Mutating a helical minibinder against a Rhodobacterales SET domain protein

The surface that the binder covers is made mostly of loops, with a little helix and strand, and it mixes charged and hydrophobic side chains. It belongs to a SET domain-containing protein from Rhodobacterales, and the sequence shown may be just one domain of that protein. The binder is a 71-residue minibinder with two helices. Every structure and every effect on binding described here comes from computation, not experiment.

Target sequence: MMMVRCYLAPSEIEGLGVFCHDDIARGDKVWRHDKMLDITFPESKLDSVEPHVKEFLERYSYPDINRPGYLILESDEGRFMNHSMYPNLDFADGIWGVALTDIPAGTELTCDYADFLTGVIHMQPPRHKVTAPSVTFS

Starting binder sequence: MSEAEREENLMRIRNLTENMMFISEMIEETEDFIAANPGSEGAERAEEKLAYLKRSYARKAARKRAIEEAL

This is the structural model for those sequences.
């Protein structure tokens, strides 16, 4: 869940992006996983739903670093956040999304998809690679 | 700090450590590729990837250190 006011608008990166309504200071906690408002579900659920539901879940869900074999679907605008090689948010601690710099109001909020990877070498690519940018992380 | 806050911070440190190990392995693989393919187009693309990976590692190390100092 986004901890700050944000909105969707056309992105220079891809499709829609997430933009901050207000200025964000470096070190601010901008995002937190919310066990009550975000949906966490086992990966096996993808095999028991209609094909169009599977495509949606594969596009908008991501692995739960804290619960292997589970996916998280965000309930808010955060699910539209685009990837950047120069992100302004850091998600690598698996608990908080934290601002890397001062971020002026109206700036697109971005993350690095590598922040969602674990240190296991044989770990499979994220299930949501259909929704990922075309940048492959290997 | 509360026991819950301490446990959360320890989990954050562990997650950062695991992510940094993965990034470090990719750095080593990228360096090995560059050394084995000097002057190639693949090596030029790999240099860009290496710079990105090193920047990512340094950022995560700083984040981890900040959390450790707050314990």
């Amino acid at each position: 869940m986004m901890m700050v006011r944000c909105y969707l608008a056309p992105s220079e990166i891809e499709g829609l992006g997430v933009f901050c309504h207000d200025d964000i200071a470096r070190g601010d906690k901008v995002w937190r996983h919310d066990k009550m408002l975000d949906i966490t579900f086992p990966e096996s659920k993808l095999d028991s739903v209609e094909p169009h539901v599977k495509e949606f879940l594969e596009r908008y869900s991501y692995p739960d670093i804290n619960r292997p074999g589970y996916l998280i679907l965000e309930s808010d605008e955060g699910r539209f956040m685009n990837h950047s090689m120069y992100p302004n948010l850091d998600f690598a601690d698996g608990i908080w999304g934290v601002a890397l710099t001062d971020i002026p109001a109206g700036t697109e909020l971005t993350c690095d998809y590598a922040d969602f990877l674990t240190g296991v070498i044989h770990m499979q690519p994220p299930r949501h690679k259909v929704t990922a940018p075309s940048v492959t992380f290997s | 700090m509360s026991e819950a806050e301490r446990e959360e911070n320890l989990m954050r440190i562990r997650n950062l450590t695991e992510n940094m190990m993965f990034i470090s392995e990719m750095i080593e693989e990228t360096e090995d590729f560059i050394a084995a393919n000097p002057g190639s187009e693949g090596a030029e693309r790999a240099e860009e990837k290496l710079a990105y990976l090193k920047r990512s590692y340094a950022r995560k190390a700083a984040r981890k250190r900040a959390i450790e100092e707050a314990l």

Each mutant carries one mutation in the binder and is compared with the parent sequence, meaning the best design so far. The first parent is the starting binder, which cannot be placed on the target with confidence.

Changing lysine 60 to serine, in helix 2, is predicted to improve binding. The binder now takes up a defined position, with Ser60 just grazing target Ala92. So light a contact hardly explains the gain, which may owe more to removing a long, charged side chain that fits poorly here. This mutant becomes the parent sequence.

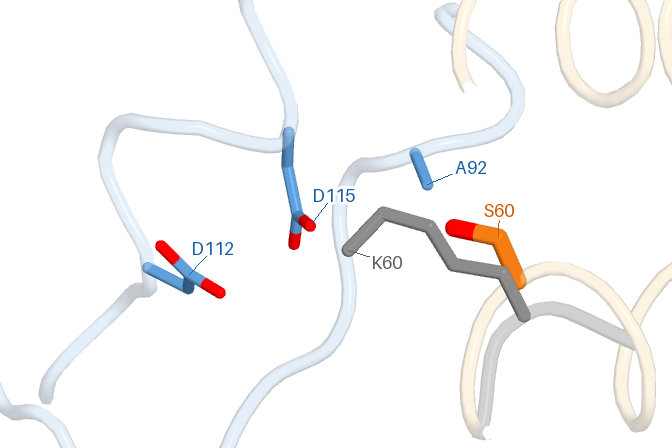
Lysine 60 to serine near target Ala92, Asp112 and Asp115, with the old side chain gray, the new one orange and target residues blue. Throughout, dashed lines are the polar contacts of just the one model drawn; the text goes by what most predictions agree on, which may be fewer bonds.

Lysine 49 to tyrosine, in helix 2, leaves predicted binding about the same. Lys49 lies against target Pro133 and Phe137, and the tyrosine keeps both while adding Val135. A ring is a reasonable partner for these nonpolar residues, but the extra contact brings no clear benefit, so Lys49 stays.

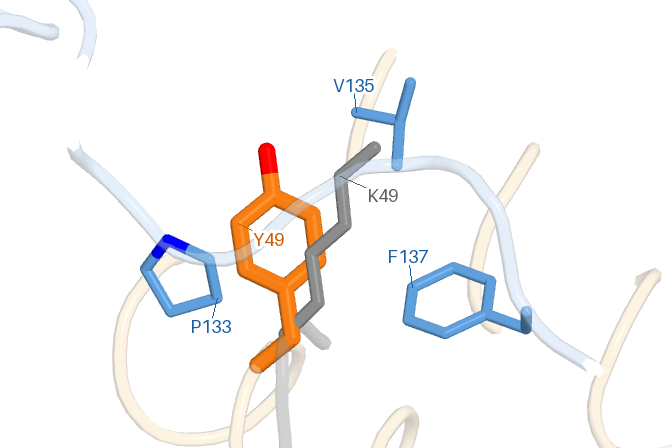
Lysine 49 to tyrosine, with target Pro133, Val135 and Phe137.

In helix 1, arginine 12 to asparagine is predicted to impair binding severely. Arg12 forms a salt bridge with target Asp93 and rests against Ile95 and Trp96, whereas the mutant has no reliable placement. Asparagine is short and neutral, and probably supplies neither the reach nor the charge that suits this loop. Arg12 is retained.

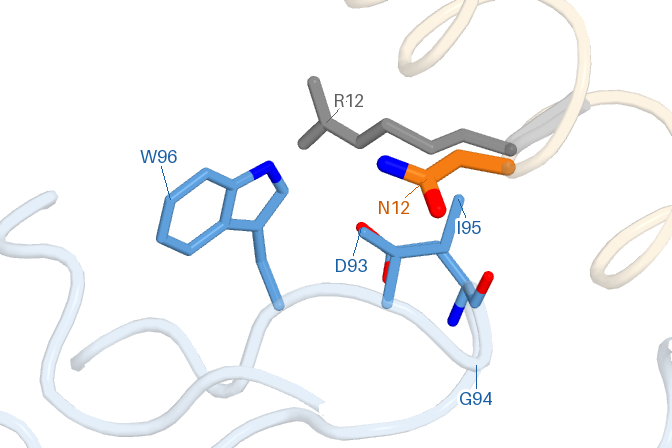
Arginine 12 to asparagine, overlaid on the parent's pose beside target Asp93, Gly94, Ile95 and Trp96.

Mutating isoleucine 67 to histidine, near the end of helix 2, is predicted to diminish binding greatly. Ile67 has no consistent contact with the target, yet without it the binder's position becomes uncertain. The contacts do not explain this, though isoleucine may help the two helices pack together. The mutation is discarded.

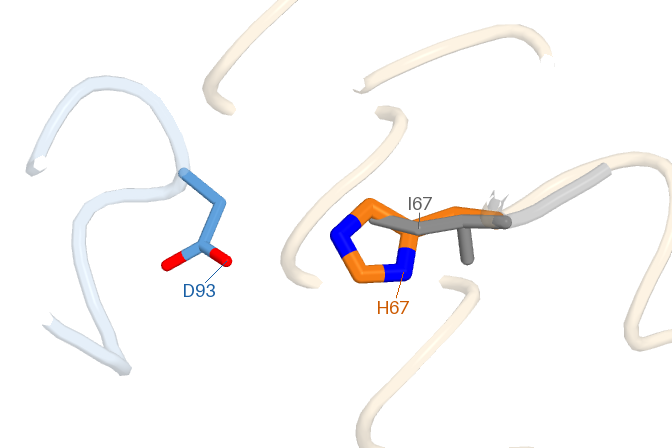
Isoleucine 67 to histidine, overlaid on the parent's pose near target Asp93.

Phenylalanine 22 to leucine, in helix 1, is predicted to boost binding. The ring sits against target Leu117 and Gly119, while the leucine meets Leu117 and Thr118. Binder Glu18 also gains contact with target Thr118, and binder Asn15 loses its contact with target Ile65 and its hydrogen bond to Asn66. The smaller hydrophobic side chain may let the helix settle more comfortably. Leu22 is carried forward.

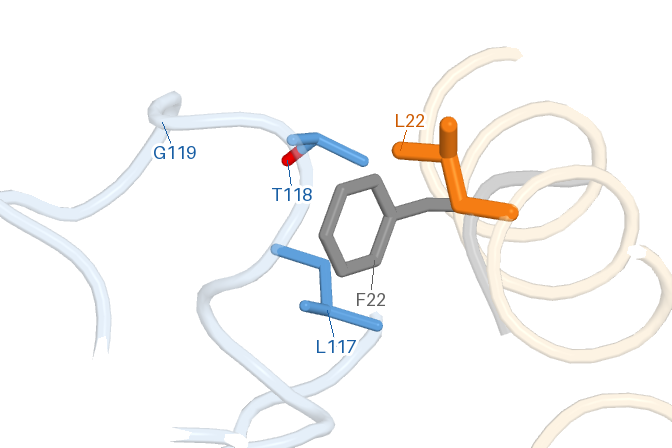
Phenylalanine 22 to leucine, with target Leu117, Thr118 and Gly119.

At the tip of helix 2, alanine 70 to leucine is predicted to impair binding. Neither side chain engages the target steadily. Elsewhere, binder Asn15 picks up target Ile65 and binder Tyr52 picks up target Ala132, but these additions do not account for the decline. The parent sequence keeps Ala70.

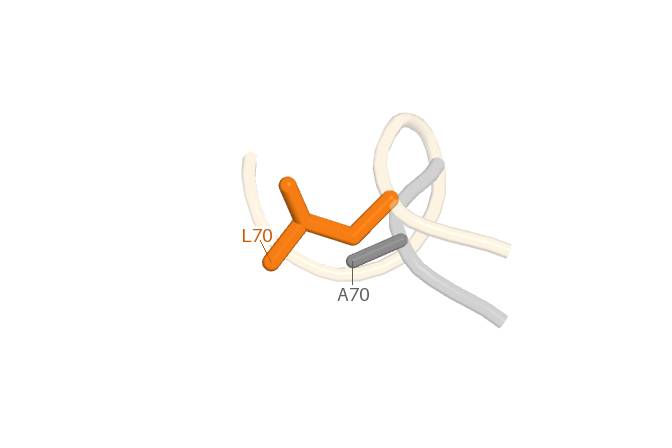
Alanine 70 to leucine, with no target residue close enough to draw.

Predicted binding is essentially unchanged by arginine 12 to lysine. The lysine still lies against target Asp93 and Ile95, but lacks the salt bridge and the Trp96 contact. Binder Arg59 gains a salt bridge to target Asp90 and leaves Pro87, binder Glu8 loses its salt bridge to target Arg32, and binder Arg63 leaves target Val98. Set beside the asparagine result, this suggests that a long, positive side chain matters more than arginine's exact contacts. Arg12 remains.

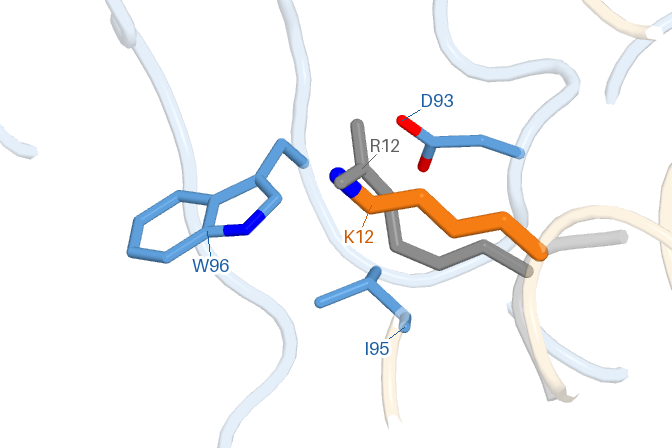
Arginine 12 to lysine, with target Asp93, Ile95 and Trp96.

Methionine 26 to tryptophan, in helix 1, is predicted to diminish binding. Met26 touches target Leu117 and Phe137, and the tryptophan keeps only Leu117. The binder shifts, so that its Leu22 loses target Thr118 and its Asn15 meets target Ile65. A bulky, rigid ring probably cannot adapt to this spot as flexible methionine does. The mutation is dropped.

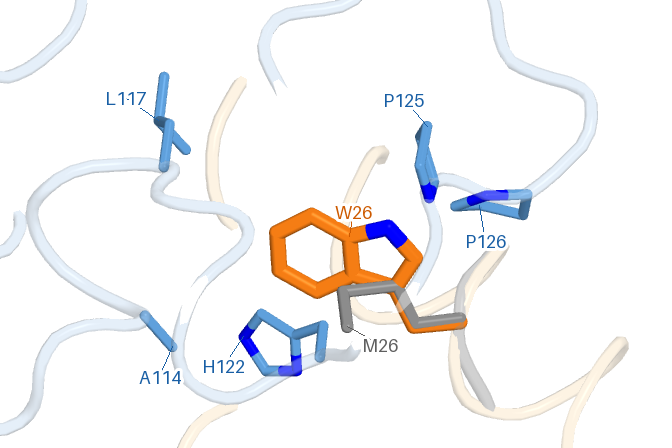
Methionine 26 to tryptophan, with the parent overlaid on the new pose near target Ala114, Leu117, His122, Pro125 and Pro126.

Also in helix 1, asparagine 19 to valine is predicted to impair binding. Asn19 makes a hydrogen bond to the backbone of target Ala114, while valine only brushes Ala92, Ala114, Asp115 and Thr118. A valine side chain cannot form hydrogen bonds, and its glancing contacts seem a poor substitute. Asn19 stays.

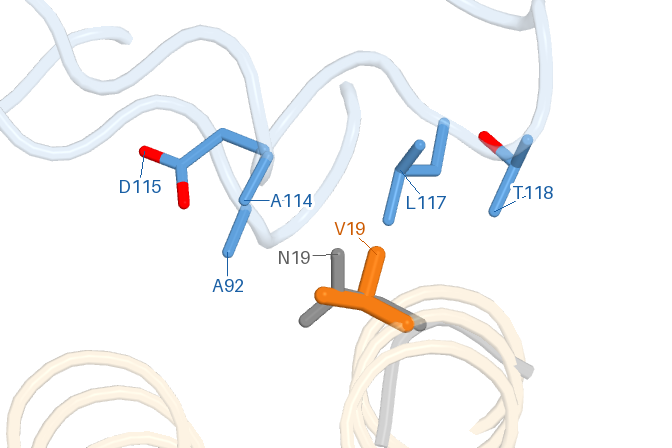
Asparagine 19 to valine, with target Ala92, Ala114, Asp115, Leu117 and Thr118.

Changing arginine 63 to histidine, in helix 2, is predicted to improve binding. Arg63 forms salt bridges with target Asp90 and Asp93, hydrogen bonds to the Asp90 backbone and touches Val98. His63 instead hydrogen bonds to both aspartates and rests against Asp93. A compact polar ring may satisfy this acidic pair with less flexibility to give up, which could offset the lost salt bridges. His63 joins the parent sequence.

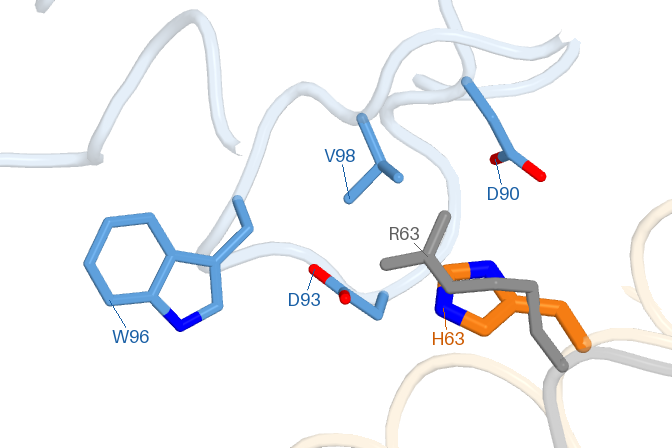
Arginine 63 to histidine, with target Asp90, Asp93, Trp96 and Val98.

Serine 60 to tyrosine is predicted to boost binding. Where serine only skims target Ala92, tyrosine lies against Ala92 and Asp115 and hydrogen bonds to the latter. The pose moves: binder Asn19 switches its backbone hydrogen bond from target Ala114 to Ala92, and binder Arg59 gains a salt bridge to target Asp90. Binder Glu18 and Leu22 let go of target Thr118 and Leu117, respectively. The ring's packing and the new polar contacts apparently outweigh these losses, and Tyr60 is adopted.

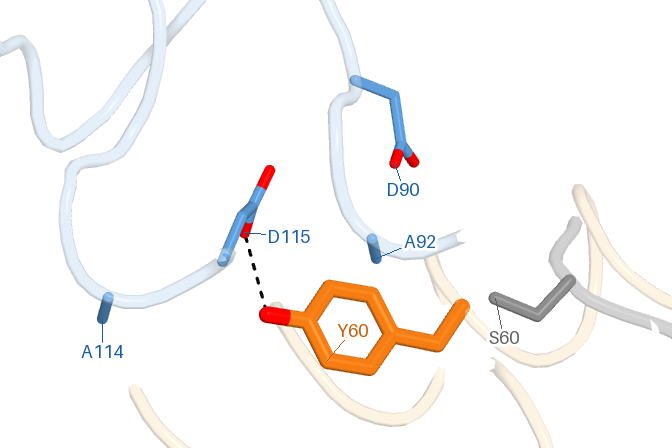
Serine 60 to tyrosine, with target Asp90, Ala92, Ala114 and Asp115.

Lysine 49 to serine is predicted to diminish binding. In the current parent, Lys49 no longer has a steady partner on the target, while the serine touches target Phe137. That contact does not explain the loss, although serine's weaker tendency to form helices could contribute. The parent sequence is unchanged.

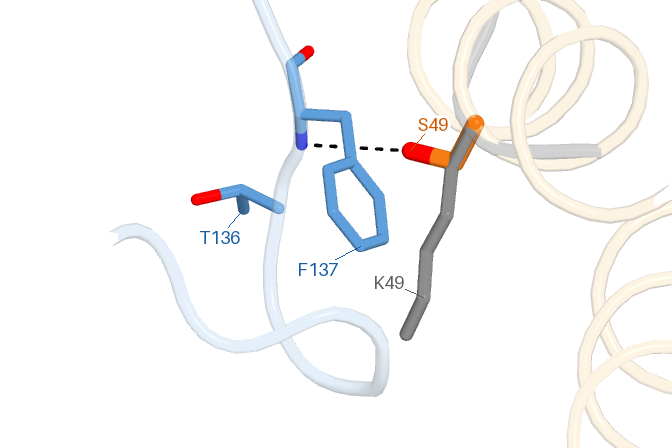
Lysine 49 to serine, with the parent overlaid on the new pose near target Thr136 and Phe137.

One position earlier in helix 2, glutamate 48 to arginine is predicted to impair binding. Glu48 makes no lasting target contact, and the arginine only grazes target Phe137 and Ser138. Binder Asn19 gains a hydrogen bond to target Thr118. Nothing here is obviously harmful, so the cost may lie in removing a negative charge from the helix. Glu48 is kept.

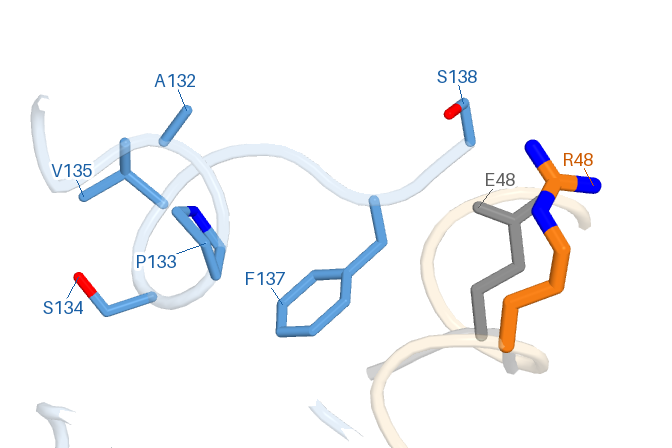
Glutamate 48 to arginine, with target Ala132, Pro133, Ser134, Val135, Phe137 and Ser138.

Mutating tyrosine 60 to histidine is predicted to diminish binding sharply. The histidine still sits against target Ala92 and Asp115, but the hydrogen bond to Asp115 disappears and the binder moves. Its Asn19 bonds to the backbone of target Asp115, its Leu22 and Met26 reach target Leu117, and its Arg12 escapes the like charge of target Lys29, while its His63 loses packing against target Asp90. The large drop despite these gains suggests that tyrosine's reach and hydroxyl group are important. Tyr60 remains.

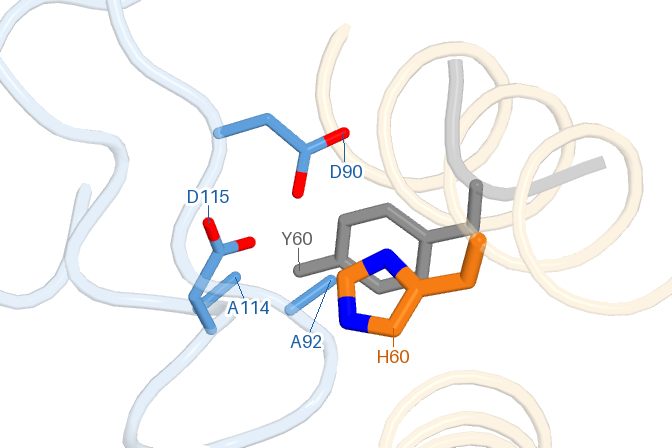
Tyrosine 60 to histidine, with target Asp90, Ala92, Ala114 and Asp115.

Glutamate 48 to valine is predicted to impair binding. Valine gains a nonpolar contact with target Met123 where glutamate has no steady partner, so the interface offers no clear cause. Like arginine, valine removes the negative charge, which may serve the binder's own structure. The mutant is set aside.

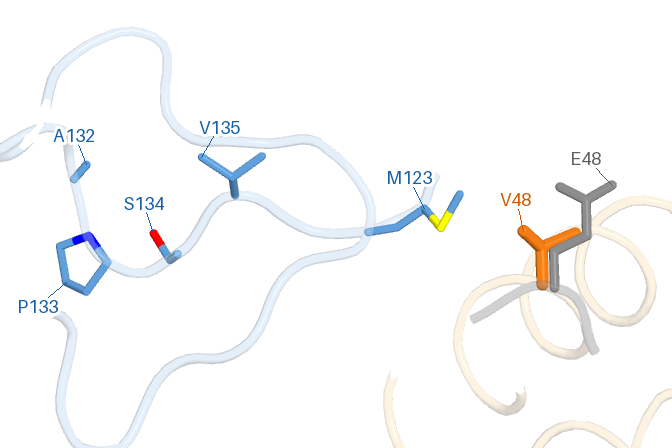
Glutamate 48 to valine, with target Met123, Ala132, Pro133, Ser134 and Val135.

In the middle of helix 2, arginine 55 to methionine is predicted to diminish binding. Both side chains lie against target Tyr86. Methionine preserves much of the length but none of the charge, so it may forfeit the attraction between a cation and an aromatic ring. Arg55 stays.

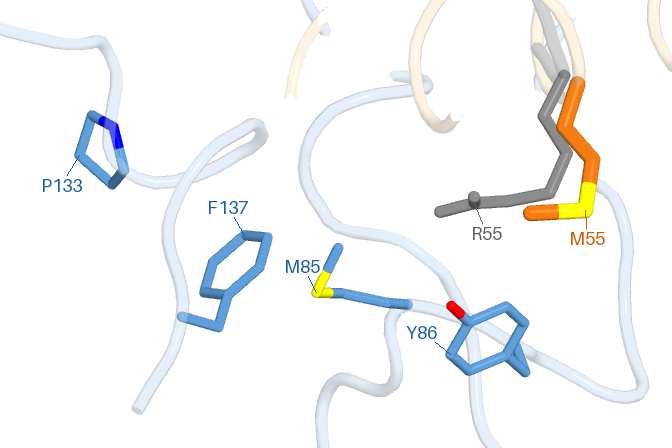
Arginine 55 to methionine, with target Met85, Tyr86, Pro133 and Phe137.

Changing arginine 55 to glutamine is also predicted to impair binding. Glutamine maintains the contact with target Tyr86, and binder Lys49 gains one with target Phe137. A polar but neutral side chain appears unable to stand in for arginine, and the mutation is not kept.

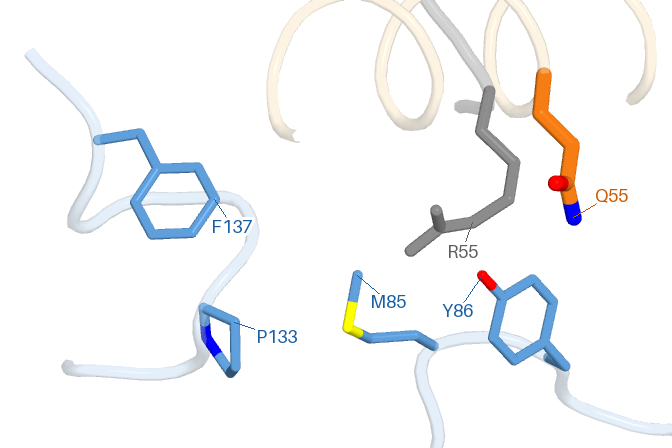
Arginine 55 to glutamine, with target Met85, Tyr86, Pro133 and Phe137.

Lysine 49 to leucine is predicted to diminish binding. Unlike the unengaged lysine, leucine meets target Val135, and the binder shifts. Leucine forms helices readily, so helix preference cannot explain both this result and the serine one. Added contact with the target's C-terminal stretch has not helped any mutant at this position, and Lys49 is retained.

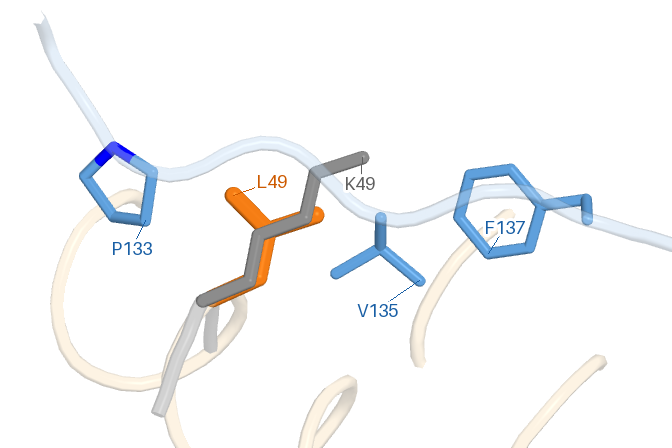
Lysine 49 to leucine, with target Pro133, Val135 and Phe137.

Arginine 55 to leucine is predicted to impair binding. The shorter leucine scarcely reaches target Tyr86, against which arginine rests. Since methionine and glutamine keep that contact and still fall short, the missing positively charged group is the likeliest shared cause. The parent sequence stands.

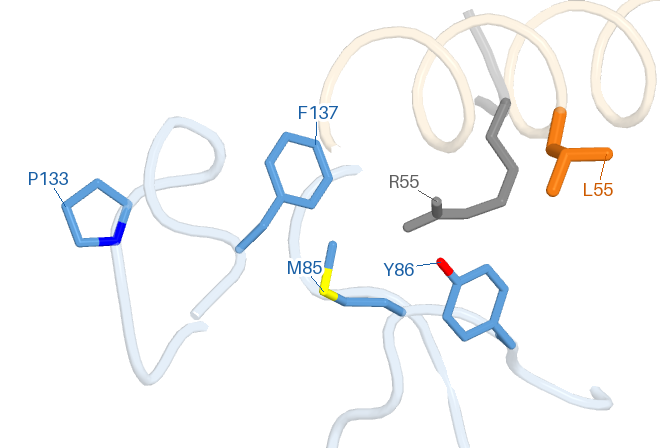
Arginine 55 to leucine, with target Met85, Tyr86, Pro133 and Phe137.

The best design overall is: MSEAEREENLMRIRNLTENMMLISEMIEETEDFIAANPGSEGAERAEEKLAYLKRSYARYAAHKRAIEEAL

It differs from the start by phenylalanine 22 to leucine, lysine 60 to tyrosine (by way of serine) and arginine 63 to histidine. Together these mutations are predicted to improve binding greatly, and the interface is modelled with confidence.

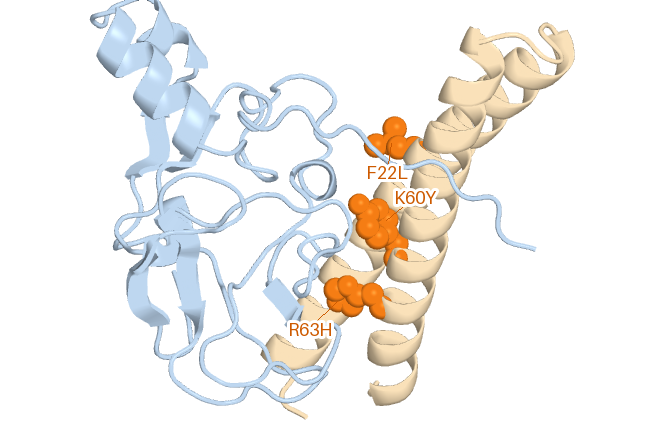
The whole final complex, with the target pale blue, the binder pale orange and the side chains that differ from the start as orange spheres.

The predictions favor a binder that grips the target loop around Asp90, Ala92 and Asp93 with both helices and also reaches target Asp112 and Asp115. On helix 2, they favor tyrosine at position 60, to cover target Ala92 and hydrogen bond to Asp115, histidine at 63, to bond with target Asp90 and Asp93, and arginine at 55, against target Tyr86. Binder Arg59 forms salt bridges with target Asp90, Asp112 and Asp115, and binder Tyr52 touches target Met85 and hydrogen bonds to Asp112, though neither position is tested by mutation.

On helix 1, the predictions favor a long, positive side chain at position 12, beside target Asp93 and Ile95, and a hydrogen-bonding one such as asparagine at 19, facing the target backbone. Leucine is preferred to phenylalanine at 22, although it has no steady target contact in the final model. The remaining contacts are untested: binder Glu8 pairs with target Arg32 and hydrogen bonds to Trp96, binder Asn15 bonds to the backbone of target Asp93, and binder Met11 and Leu16 supply hydrophobic packing against target Ile95 and Ala92, respectively.

The predictions disfavor a short, neutral residue at binder position 12, histidine at 60 or 67, valine at 19, tryptophan at 26, leucine at 70 and neutral replacements at 55. They give no reward for extra contacts from positions 48 and 49 to the target's C-terminal region. They also favor keeping Glu48 and Ile67 over the replacements tried, even though neither steadily touches the target.